# Redesigning a minibinder for ribonuclease VapC

The target is bacterial ribonuclease VapC: MLVEAFRADAPRHAHCRRWLDDAFDSRAPFAVSRLVLSAVVRITTSTRFYQSPSSLDEAFGFCADILAQHNCRLVEPGDGHWRIFERLCLETQTRGPMVTDAWFAALAIEWDCEWITLDRDFARFPGLRWRAP

The starting minibinder, our first parent sequence: RPVLIEADPLGDYLFEIYELAQSDDEDVRRRGREALRLARAAMSSEAGMEALREFLEENYDEMNDDEKALAERLLRYLQ

All structures and binding outcomes here are computed predictions, not laboratory measurements.

## Candidate 1

Would L4K/E16M hurt how this binder sticks to VapC?

Result: Yes, it is predicted to hurt.

Binder L4 sits on a strand among target A31, V32, L107 and W115, while E16, in the binder's first helix, touches target P97. The candidate has no reliable docked structure. Burying a charge in hydrophobic surroundings is the likely problem, though neither replacement is tested alone.

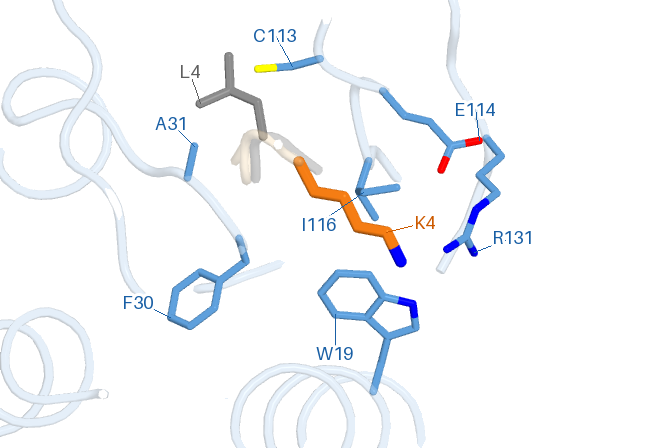
L4K near target A31, C113 and I116, with the old side chain gray, the new one orange and target residues blue. Here and below, any dashes link polar atoms that lie close in one sampled model; some don't hold up in repeat predictions, and the text doesn't count them.

## Candidate 2

If we make A7G/L36Y, do we lose affinity?

Result: No, predicted affinity is about the same, and the parent sequence stays.

Glycine keeps the binder loop's hydrogen bonds to target M1, L2 and V3, which need only backbone atoms. In the second helix, tyrosine just grazes target R48, where leucine had no steady contact.

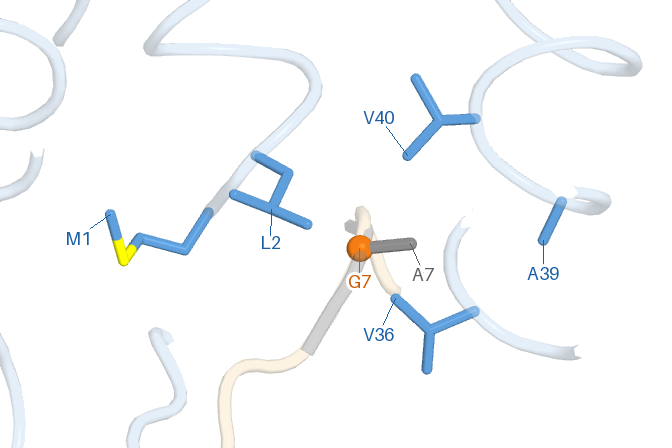
A7G near target M1, L2 and V36.

## Candidate 3

What is the binding consequence of D12N/Y77F?

Result: Essentially unaltered binding is predicted, and neither replacement is kept.

Binder position 12 gives up a salt bridge to target R42 but also escapes the like charge of target D101, possibly an even trade. In the fourth helix, phenylalanine loses tyrosine's hydrogen bond to target R12 but still rests against L118.

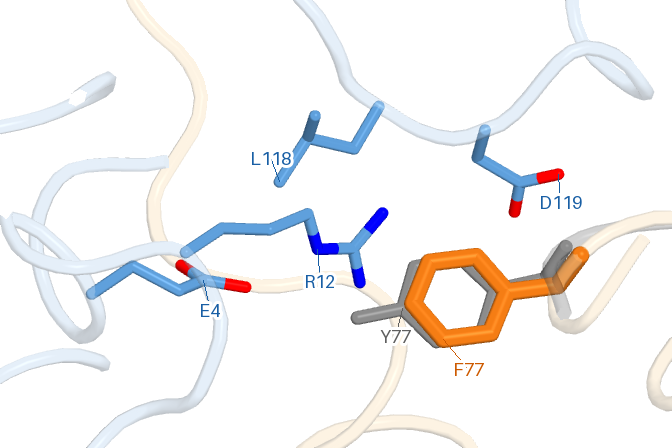
Y77F near target R12, L118 and D119.

## Candidate 4

How does I5Q/S44N change affinity?

Result: It is predicted to lower it.

On the binder's strand, I5 nestles against target M1, L2, W19 and F30. In its second helix, S44 touches target D9. The candidate cannot be placed with confidence, perhaps because polar glutamine suits that hydrophobic cluster poorly.

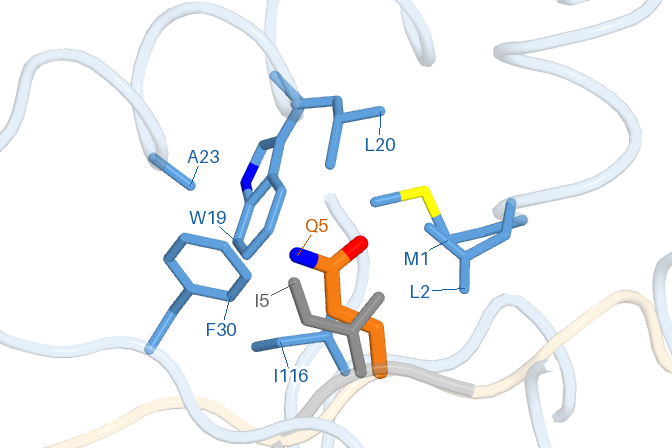
I5Q near target L2, W19 and F30.

## Candidate 5

What does D8S/L36F do to binding?

Result: It enhances predicted binding, and this becomes the parent sequence.

Binder loop residue D8 holds a negative charge near target E4, whereas serine offers a hydrogen bond. Phenylalanine at binder position 36 reaches target F49. Both charge relief and aromatic packing may contribute.

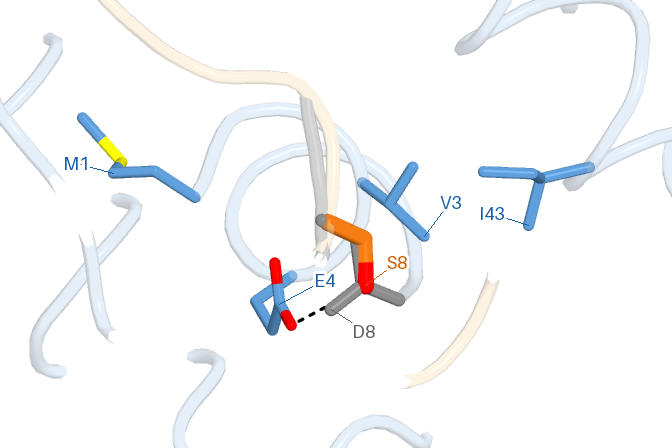
D8S near target V3 and E4.

## Candidate 6

Would M43Y/Y77D weaken the binder's hold?

Result: Yes, it is predicted to hurt badly.

Binder M43 lies against target Y50, and binder Y77 against target L118. No dependable complex emerges after the replacements. Since phenylalanine is tolerated at 77, trading the ring for a charge may be costly, though tyrosine could also crowd position 43.

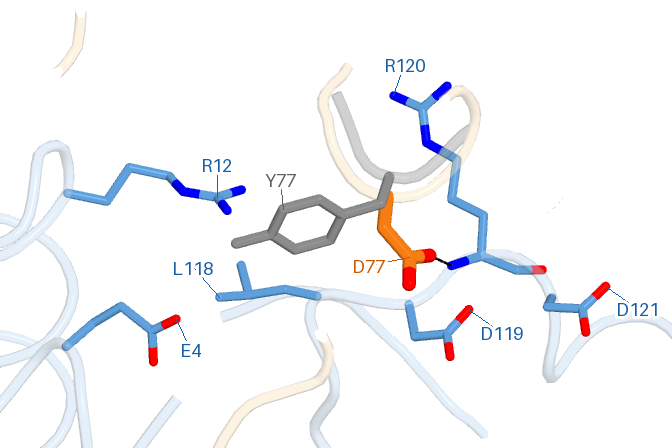
Y77D near target R12, L118 and D119.

## Candidate 7

If we make F36Y/S44T, do we lose affinity?

Result: Yes, predicted affinity falls.

Binder position 36 exchanges packing against target F49 for a hydrogen bond to the target's R48 backbone. Threonine adds contact with target Y50 but loses serine's hydrogen bond to target D9. Either exchange could be responsible.

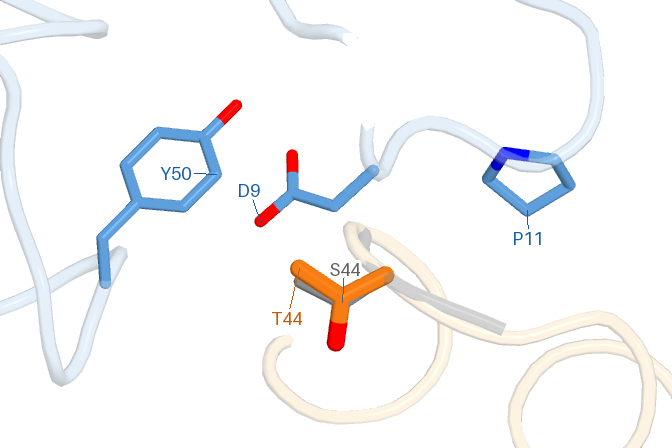
S44T near target D9, P11 and Y50.

## Candidate 8

What does E6I/E46K mean for binding?

Result: Greatly reduced binding is predicted.

Just past the binder's strand, E6 hydrogen-bonds to target T117 and the L118 backbone. In its third helix, E46 touches target P11. The candidate's placement is uncertain, plausibly because isoleucine's side chain cannot form hydrogen bonds, although the charge reversal may also matter.

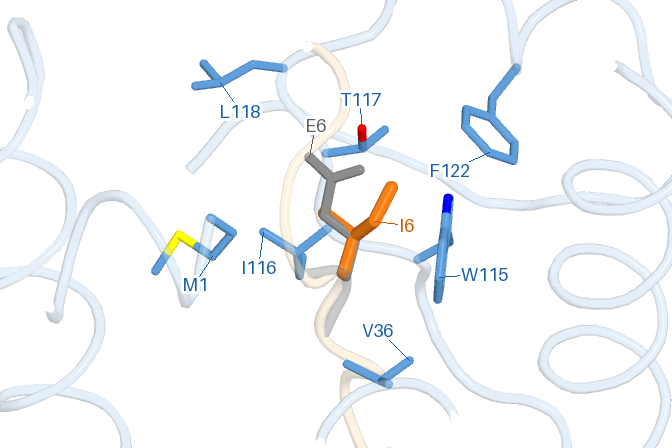
E6I near target W115, T117 and L118.

## Candidate 9

How does E16Q/S44T change affinity?

Result: It raises predicted affinity greatly, giving a new parent sequence.

Glutamine keeps the contact with target P97, threonine again reaches target Y50, and binder A7 now meets target V36. S44T also appears in the unfavorable candidate 7, so removing the charge at 16 may help, or F36Y may have masked a benefit. The contacts alone do not explain so large a gain.

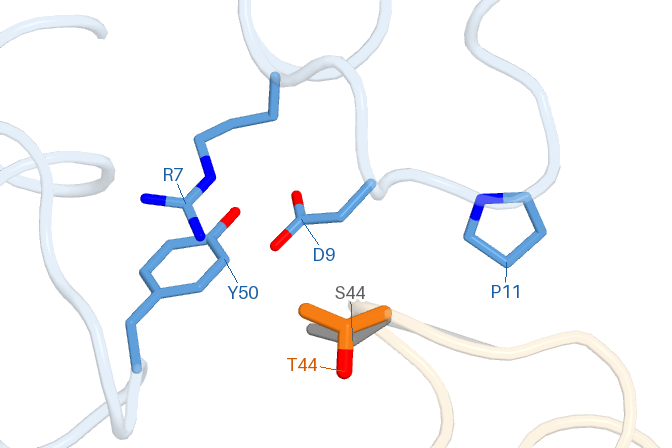
S44T near target R7, D9 and Y50.

## Candidate 10

What does L14Y/R40T do to binding?

Result: It severely impairs predicted binding.

In the first helix, tyrosine keeps leucine's contact with target F49 and adds a hydrogen bond to the target's R48 backbone. In the second, short threonine loses arginine's bond to that backbone and hardly reaches the target, which may outweigh the addition.

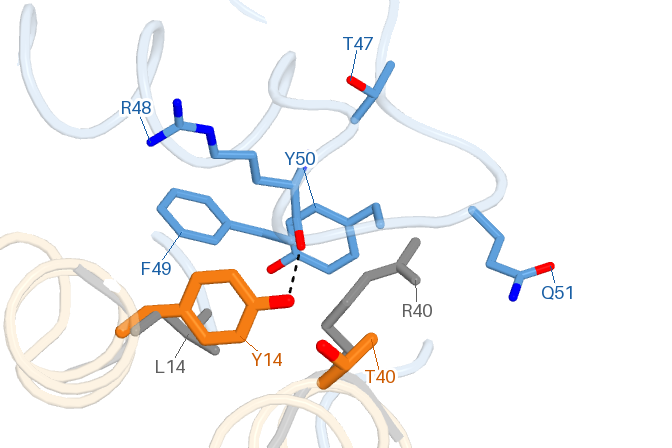
R40T and L14Y near target R48 and F49.

## Candidate 11

Would D12K/R40I hurt binding?

Result: Yes, a large loss is predicted.

Lysine forms salt bridges with target D101 and D119, replacing a like-charge pairing. However, isoleucine trades the hydrogen bond to target R48 for contact with F49, and binder E6 loses its bond to target L118. Attractive new charges apparently cannot offset the other changes.

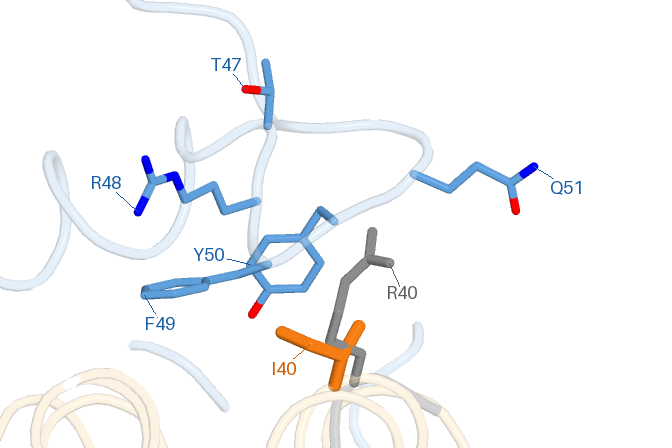
R40I near target R48 and F49.

## Candidate 12

If we make R1G/F15D, do we lose affinity?

Result: No, we gain predicted affinity, and this becomes the parent sequence.

Binder F15 has no steady contact in the outgoing parent, whereas aspartate forms a salt bridge with target R42 and touches F49. At the binder's N-terminus, glycine sheds both a salt bridge to target D112 and a like-charge encounter with target R129. Better charge matching may explain the gain.

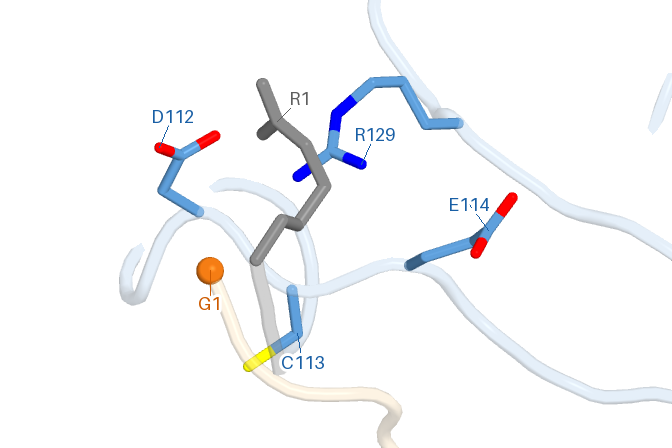
R1G near target D112 and R129.

## Candidate 13

What is the binding consequence of G11A/M49Q?

Result: Sharply reduced binding is predicted.

Alanine presses against target I43, which glycine only brushes, while binder position 49 keeps touching target P11. Binder A7 loses contact with target V36 and A39, suggesting that the extra methyl group may shift the first helix and its neighboring loop.

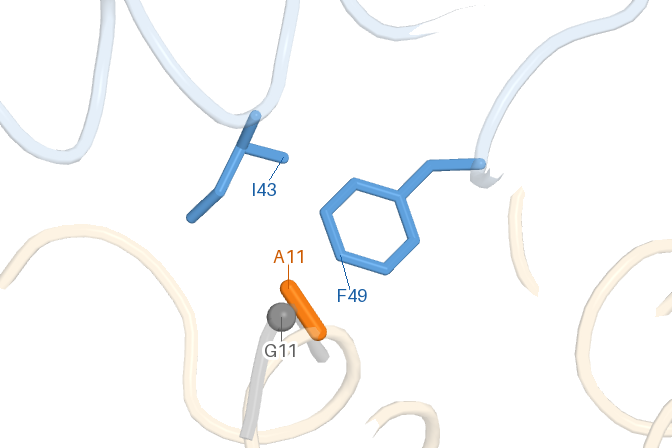
G11A near target I43 and F49.

## Candidate 14

How does I5E/D15L change affinity?

Result: It is expected to lower it greatly.

Glutamate puts a charge beside target L2 and W19, and binder position 5 loses its backbone hydrogen bond to target A31. Leucine retains contact with target F49 but forfeits the R42 salt bridge. Both replacements plausibly cost something.

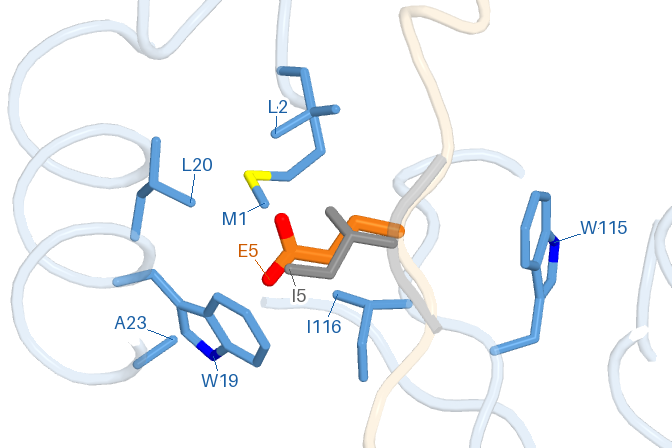
I5E near target L2, W19 and I116.

## Candidate 15

What does E6R/D15M do to binding?

Result: It strongly impairs predicted binding.

Arginine keeps hydrogen bonds to target L2 and T117 but loses those to M1, I116 and L118, and binder P9 loses its packing. Methionine cannot form the salt bridge to target R42. Together, these losses probably loosen the loop and first helix.

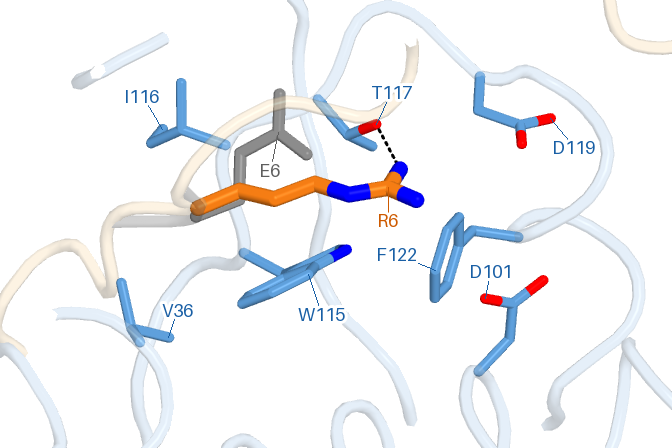
E6R near target W115, I116 and T117.

## Candidate 16

Would Y13M/L14I hurt how the binder sticks?

Result: Yes, it is predicted to hurt.

In the first helix, methionine loses tyrosine's hydrogen bond to target D119, while isoleucine preserves contact with target F49. The missing hydroxyl is a plausible cause, though isoleucine's branching may also suit the helix less well.

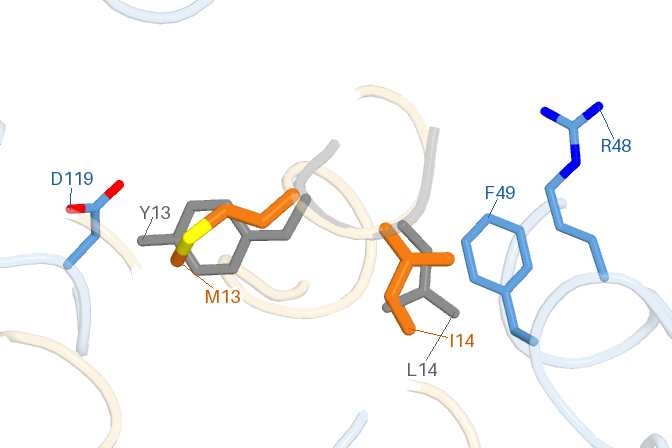
L14I and Y13M near target R48, F49 and D119.

## The final design

Candidate 12 is the best overall. It carries R1G/D8S/F15D/E16Q/L36F/S44T, has a confidently modelled interface and is predicted to bind far better than the start.

Its sequence: GPVLIEASPLGDYLDQIYELAQSDDEDVRRRGREAFRLARAAMTSEAGMEALREFLEENYDEMNDDEKALAERLLRYLQ

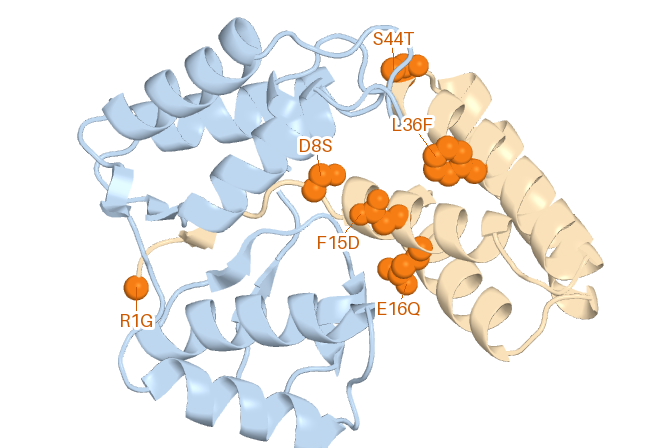
The final complex, with the target pale blue, the binder pale orange and side chains that differ from the start as orange spheres.

## What VapC wants from a binder

Replacements come in pairs, so individual preferences are inferences. The predictions favor a binder whose residues 2–7 pair with the target's backbone, with hydrophobic L4 and I5 and a hydrogen-bonding glutamate at 6.

Further along the binder, they favor small, neutral serine at 8, glycine at 11, tyrosine at 13, an acid at 15 facing target R42, and glutamine at 16. Around target R48, F49 and Y50, they favor packing from binder L14, F36, M43 and T44, plus a hydrogen bond from binder R40. Either tyrosine or phenylalanine appears acceptable at binder position 77.

The predictions argue against polar or charged side chains at binder positions 4 and 5, added bulk at 11, an acid at 77, and replacing binder E6 or R40, even when new contacts appear elsewhere.